Student: The target is a CDI immunity protein domain-containing protein from Streptomyces, possibly just one domain of it: MKIADHFQELWSPSLGASRGSVRDSLAGSSYDDEREIVQYLLSGHDLFNIMGSSDDVLGSGRTIMGGDSVYSDGEWVWRGDLCFYVRTYHVTLPPEFLERIRAFDYVMPTEDLPSLMEIARKLRTQL

The starting design is a 64-residue minibinder: RSRREELEEARRRFEEYLYNVRGIPPEDYRREEIEDEDGDDFFVYTYPNKNGRKYFAIFWPFLR

Modelled complex:
Amino acid sequence: MKIADHFQELWSPSLGASRGSVRDSLAGSSYDDEREIVQYLLSGHDLFNIMGSSDDVLGSGRTIMGGDSVYSDGEWVWRGDLCFYVRTYHVTLPPEFLERIRAFDYVMPTEDLPSLMEIARKLRTQL
Amino acid sequence: RSRREELEEARRRFEEYLYNVRGIPPEDYRREEIEDEDGDDFFVYTYPNKNGRKYFAIFWPFLR
């Protein structure tokens, strides 16, 4: 599995090397297709929901409901608050992930439950 | 309060979230309760999106 928002503030070091701080991956403007990207992120399979929340790591004082959930499209995983960072701060996504989202025309691919459960169990052991 | 009662309370709250926030009413999903290898119960929800594809949500009521 690949982590789309692999920033040091958001993911445990046990899951590998980060992309550094989220503060260093803020674009000057939104993607032209931001709305469609966000719809893709929100439509992911929710593999790790604990009905929690997260705080904005960039200090706005906002709390994101479901921000600590983990979503997946079968290959990539991301936190529930990634869409907030994309919309609010223009956080950049890995080019390979963007290519995938656009190649699927922003439609979440079909996955089978056994494959998703394997990802979910891996996340459970490392979070 | 029993562990079972806490589990059922958590399930009801999650299903309210599915309905009120995600717009997924009870007639649109299937739920399975599963005991994982560490003994923690969790729920797997299966529901269609608006394009008819299956989506999954896994709720872990007691994870810390």

Where do they meet?

Tutor: The binder's third strand pairs with the target strand around Asp46. Beside it lie the target's Leu113, Leu116, Met117 and Arg124 on a helix, and a loop bearing Asn49 and Met51. Every structure and binding effect here is predicted, not measured. Each variant is built on and compared with the reference, the best design so far.

Student: What happens with isoleucine in place of Phe14, in the binder's helix?

Tutor: Phe14 rests against the target's Asn49 and Met51. The variant performs about the same in silico and is not kept. Isoleucine touches only Met51, so the ring seems dispensable.

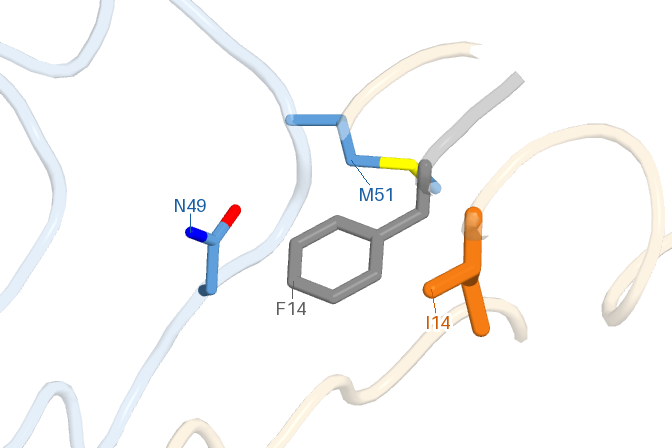
Isoleucine in place of Phe14 near Asn49 and Met51, with the old side chain gray, the new one orange and target residues blue. Each close-up shows one of several predicted models, with close polar atoms joined by dashes; the text goes by what most predictions agree on, which may be fewer bonds.

Student: And methionine in place of Trp60, just past the third strand?

Tutor: Trp60 lies against the target's Phe48 and Arg124, hydrogen-bonds to the Leu47 backbone and pairs its own backbone with Asn49. This variant underperforms in silico. Methionine keeps the packing and reaches Ala120, but both bonds disappear. Tryptophan's combination of a broad ring and an NH donor probably matters, and it stays.

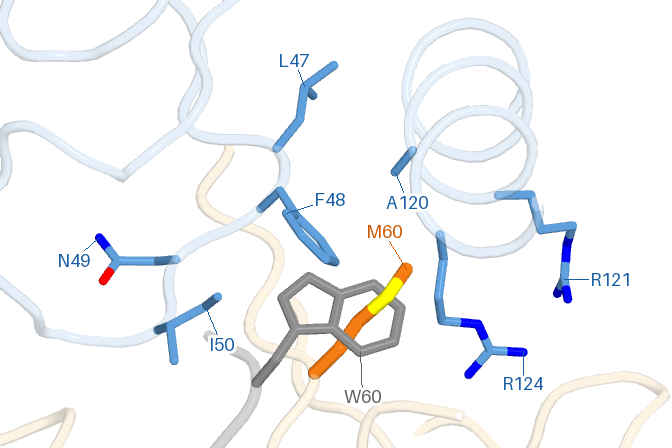
Methionine in place of Trp60, with target Leu47, Phe48, Asn49 and Arg124.

Student: What about glutamine in place of Tyr55, on the third strand?

Tutor: The tyrosine contacts the target's Ser43, His45 and Met108. Glutamine outperforms it in silico and enters the reference. It still touches Ser43 and now hydrogen-bonds to the backbone of Ser43 and Gly44, suggesting that exposed backbone here suits an amide better than a ring.

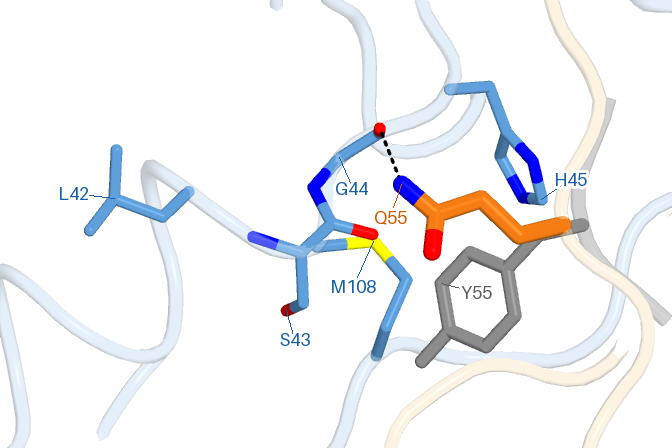
Glutamine in place of Tyr55, with target Ser43, Gly44, His45 and Met108.

Student: How does methionine in place of Ile58 fare?

Tutor: Ile58, on the same strand, pairs its backbone with the target's Asp46 and Asn49 and leans on Leu47. The result is level in silico, so isoleucine remains. Methionine preserves those contacts and extends to Leu116 and Met117, but the binder's Phe42 and Leu63 lose some packing, which may offset the gain.

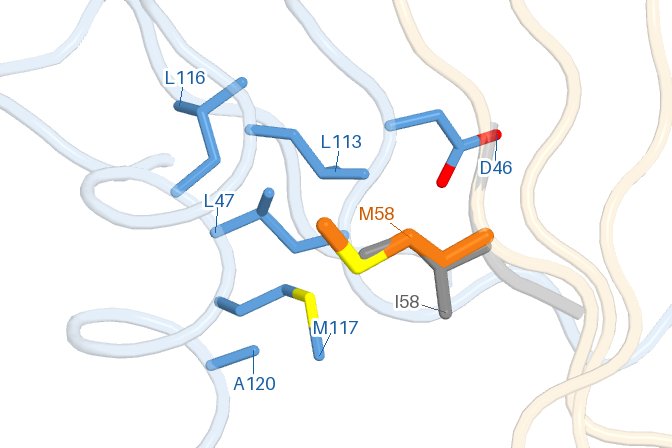
Methionine in place of Ile58, with target Leu47, Leu116 and Met117.

Student: Suppose we have glutamate in place of Ile58 and leucine in place of Trp60?

Tutor: Those residues cover the target's Leu47 and Phe48 and pair with its backbone. The variant underperforms in silico by a wide margin, with no reliable bound arrangement. Burying a charge and removing the tryptophan ring could each be costly, but their effects cannot be separated.

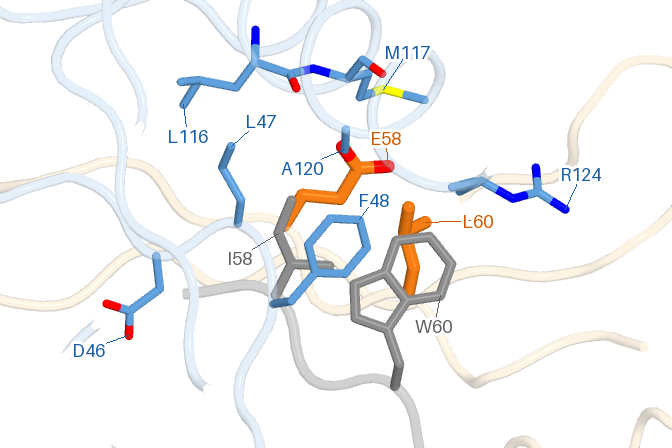
Glutamate in place of Ile58 and leucine in place of Trp60, with target Leu47, Phe48 and Arg124.

Student: What of lysine in place of Arg13, with glutamate in place of Asp38?

Tutor: Arg13, in the helix, grazes the target's Met51, while Asp38, in a loop, forms a salt bridge with Arg124. Little changes in silico, and neither mutation is kept. Both new residues retain their predecessors' charges and contacts, which likely explains it.

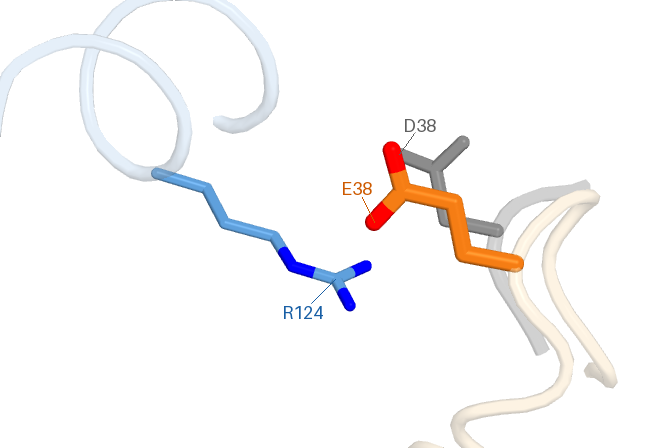
Glutamate in place of Asp38, with target Arg124.

Student: Now take glycine in place of Asp36, leucine in place of Phe42, valine in place of Arg53 and aspartate in place of Phe59.

Tutor: All sit on binder strands. Asp36 pairs with the charge of the target's Arg124, Phe42 touches Met117, Arg53 contacts Val107 and bonds to the Met108 backbone, and Phe59 covers Ile50 and Met51. The combination underperforms heavily in silico. Leucine still meets Met117, but valine only brushes the target, and glycine and aspartate make no lasting contact. A backbone bond from the binder's Ile58 to Asn49 also goes. The losses probably add up, despite a new salt bridge from the binder's Glu37 to Arg121.

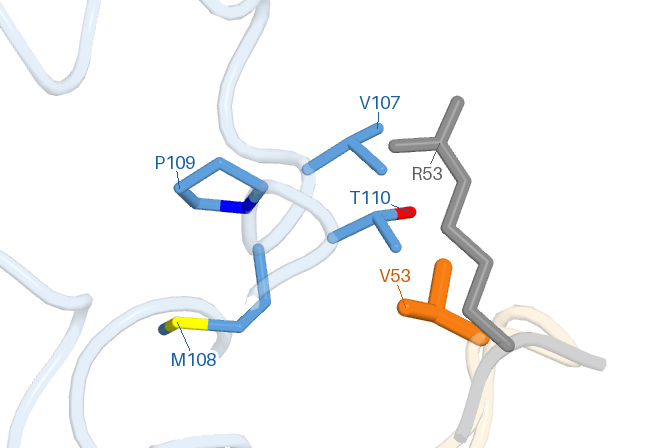
Valine in place of Arg53, with target Val107, Met108 and Thr110.

Student: And glutamate in place of Asp38, arginine in place of Phe56, phenylalanine in place of Ala57 and phenylalanine in place of Trp60?

Tutor: Asp38 and Trp60 both engage the target's Arg124. On the third strand, Phe56 bonds through its backbone to His45 and Asp46 and nestles against Leu113 and Leu116, while Ala57 skims Asp46. In silico this variant underperforms severely, and no placement is dependable. Glutamate at 38 was tolerated earlier, so suspicion falls on the others, perhaps a charge facing the leucines or the lost tryptophan NH.

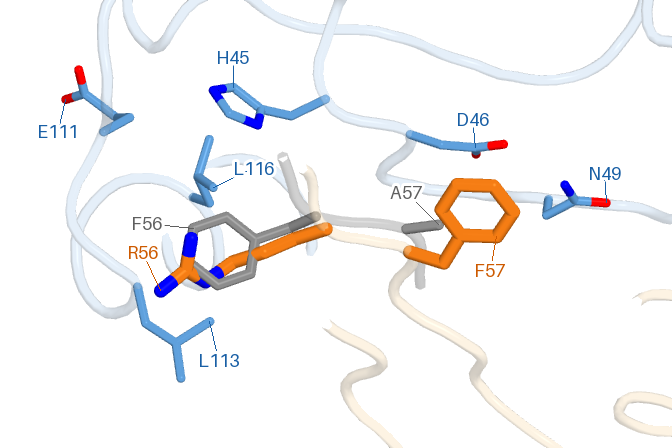
Arginine in place of Phe56 and phenylalanine in place of Ala57, with target His45, Asp46, Leu113 and Leu116.

Student: What does glutamate in place of Tyr19 do?

Tutor: This helix residue has no stable contact with the target. The variant roughly ties in silico and is set aside. Glutamate makes no contact either, so the position appears to lie outside the interface.

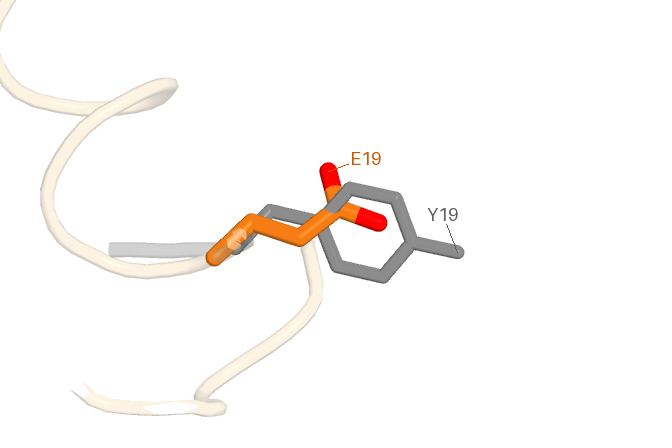
Glutamate in place of Tyr19, with no target residue close enough to draw.

Student: And lysine in place of Glu6?

Tutor: Glu6, earlier in the helix, also stays clear of the target. Reversing its charge makes no real difference in silico, probably because lysine is just as remote. The reference stands.

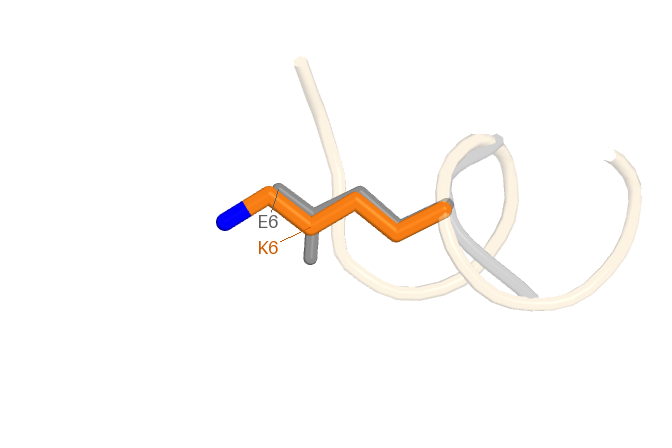
Lysine in place of Glu6, with no target residue near enough to show.

Student: Consider leucine in place of Arg22, valine in place of Arg53, tyrosine in place of Ile58 and tyrosine in place of Phe59.

Tutor: From the helix, Arg22 forms a salt bridge with the target's Asp46. Arg53 holds the Val107 loop, Ile58 sits on Leu47, and Phe59 on Ile50 and Met51. The variant greatly underperforms in silico, and its position on the target is uncertain. Lost arginine contacts or crowding at 58 might be responsible, but no mutation is isolated.

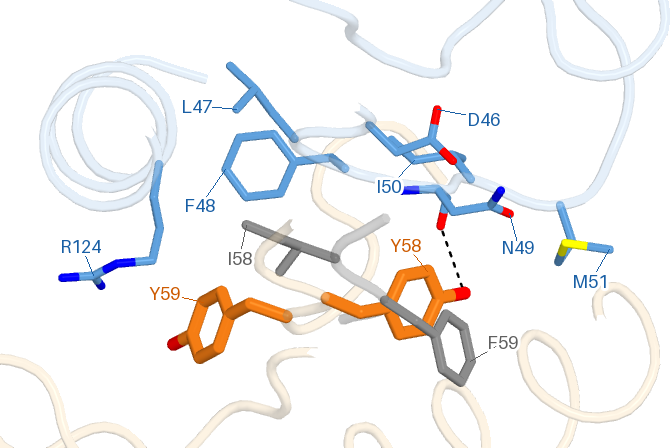
Tyrosine in place of both Ile58 and Phe59, with target Leu47, Ile50 and Met51.

Student: What about glutamine in place of Asn51, tyrosine in place of Phe56, isoleucine in place of Ala57 and methionine in place of Ile58?

Tutor: The binder's Asn51, in a loop, only grazes the target's Val107. Phe56 packs against His45, Leu113 and Leu116, Ala57 skims Asp46, and Ile58 meets Leu47. Together the mutations outperform the reference in silico, and all carry forward. Gln51 makes no steady contact, but Tyr56 keeps both leucines, Ile57 presses on Asp46, and Met58 adds Leu116 and Met117. Fuller packing along an intact strand pairing may explain it, though methionine alone was neutral and no single mutation earns the credit.

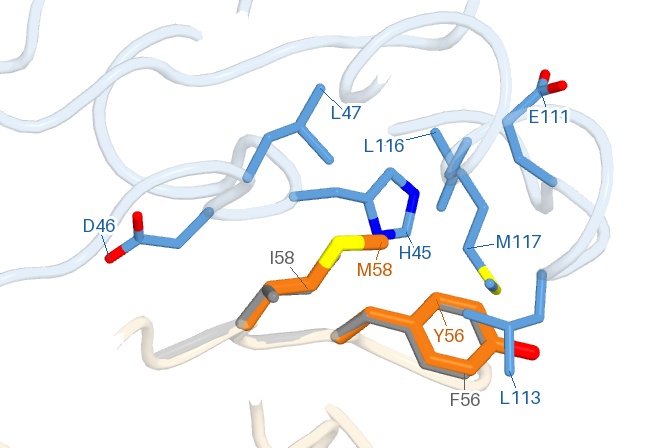
Methionine in place of Ile58 and tyrosine in place of Phe56, with target Leu47, Leu113, Leu116 and Met117.

Student: Then tyrosine in place of Glu32, with leucine in place of Tyr56?

Tutor: Glu32, on the first strand, hardly reaches the target's Leu113, whereas Tyr56 lies firmly against Leu113 and Leu116. The pair underperforms in silico and is dropped. Tyr32 finds no partner. Leu56 keeps the backbone bonds and touches His45 but misses both leucines, and the binder's Asp38 loses its salt bridge. Removing the ring is a plausible cause, though not an isolated one.

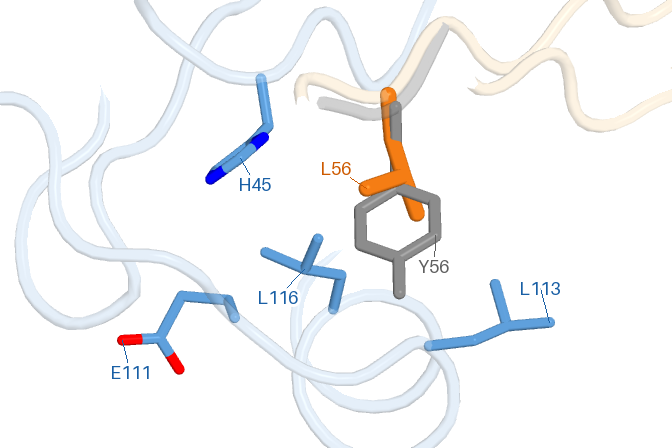
Leucine in place of Tyr56, with target His45, Leu113 and Leu116.

Student: And leucine in place of Phe42 by itself?

Tutor: In this reference, that second-strand residue only just touches the target's Met117. Leucine underperforms in silico, so phenylalanine stays. The contact remains equally light and doesn't explain the result; the ring may support the binder's own fold.

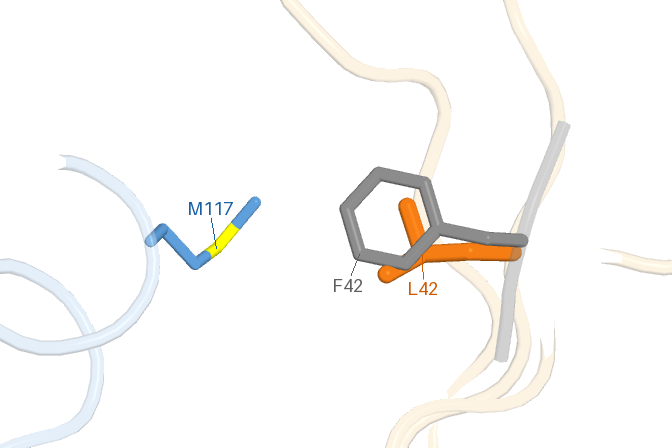
Leucine in place of Phe42, with target Met117.

Student: What follows from asparagine in place of Phe14 and proline in place of Asp41?

Tutor: Phe14 still rests on the target's Asn49 and Met51, and Asp41, on the second strand, has no regular contact. This variant outperforms the reference in silico and replaces it. Asn14 hydrogen-bonds to Asn49, while Pro41 stays off the target. The binder's Arg13 and Tyr17 gain packing and Glu37 bridges to Arg121, although Asp40 lets go of Arg124 and Trp60 loses its backbone bond with Asn49. Since isoleucine at 14 was neutral, a polar partner may suit Asn49 better, but proline could contribute by stiffening the binder.

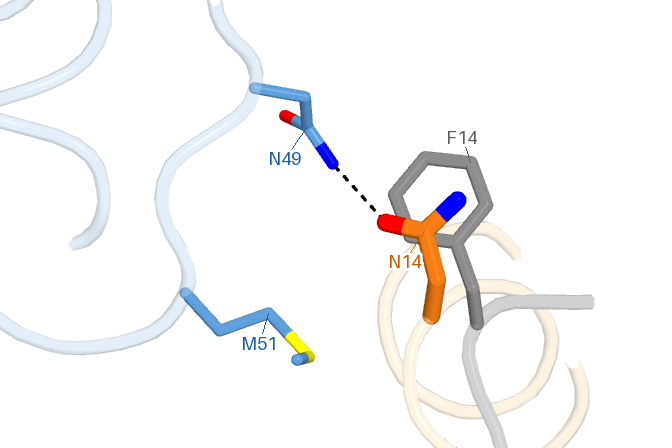
Asparagine in place of Phe14, with target Asn49 and Met51.

Student: And alanine in place of Val21?

Tutor: Val21, in the helix, touches the target's Met65. The two designs are comparable in silico, and valine is retained. Alanine loses the contact, which therefore seems to contribute little.

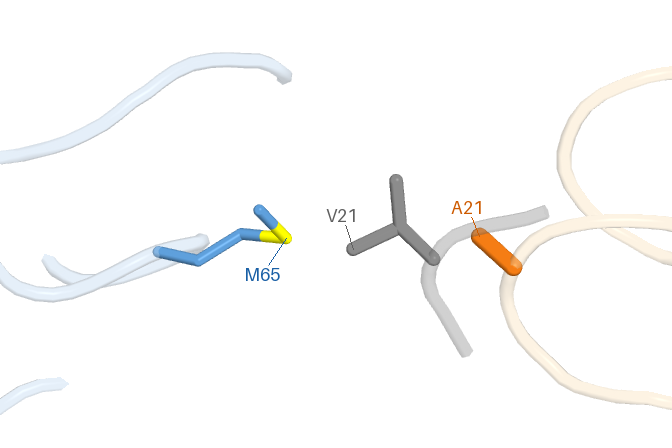
Alanine in place of Val21, with target Met65.

Student: Which design comes out best overall?

Tutor: The one carrying Asn14, Pro41, Gln51, Gln55, Tyr56, Ile57 and Met58. It far outperforms the start in silico, with a confidently predicted interface: RSRREELEEARRRNEEYLYNVRGIPPEDYRREEIEDEDGDPFFVYTYPNKQGRKQYIMFWPFLR

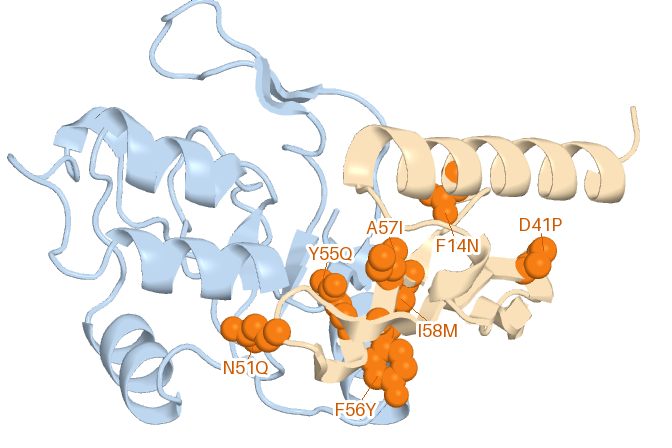
The whole final complex, with the target pale blue, the binder pale orange and side chains that differ from the start as orange spheres.

Student: So what does this target want from a binder?

Tutor: The predictions favor a strand paired with the target's Asp46 and Asn49 through binder positions 56 and 58. They favor an aromatic ring at 56 against Leu113 and Leu116, isoleucine or methionine at 58 over Leu47, phenylalanine at 59 on Met51, and tryptophan at 60 against Phe48 and Arg124.

Around that core, the favored residues are polar: glutamine at 55 for the Gly44 backbone, and possibly asparagine at 14 for Asn49. The best design also keeps Arg22 by Asp46, Arg53 by the Met108 loop, and acids at 36 to 38 facing Arg121 and Arg124, though their individual worth is untested.

The predictions argue against methionine at 60 and leucine at 42. Less certainly, because those mutations came in groups, they also argue against losing the ring at 56 or putting charges at 56, 58 or 59.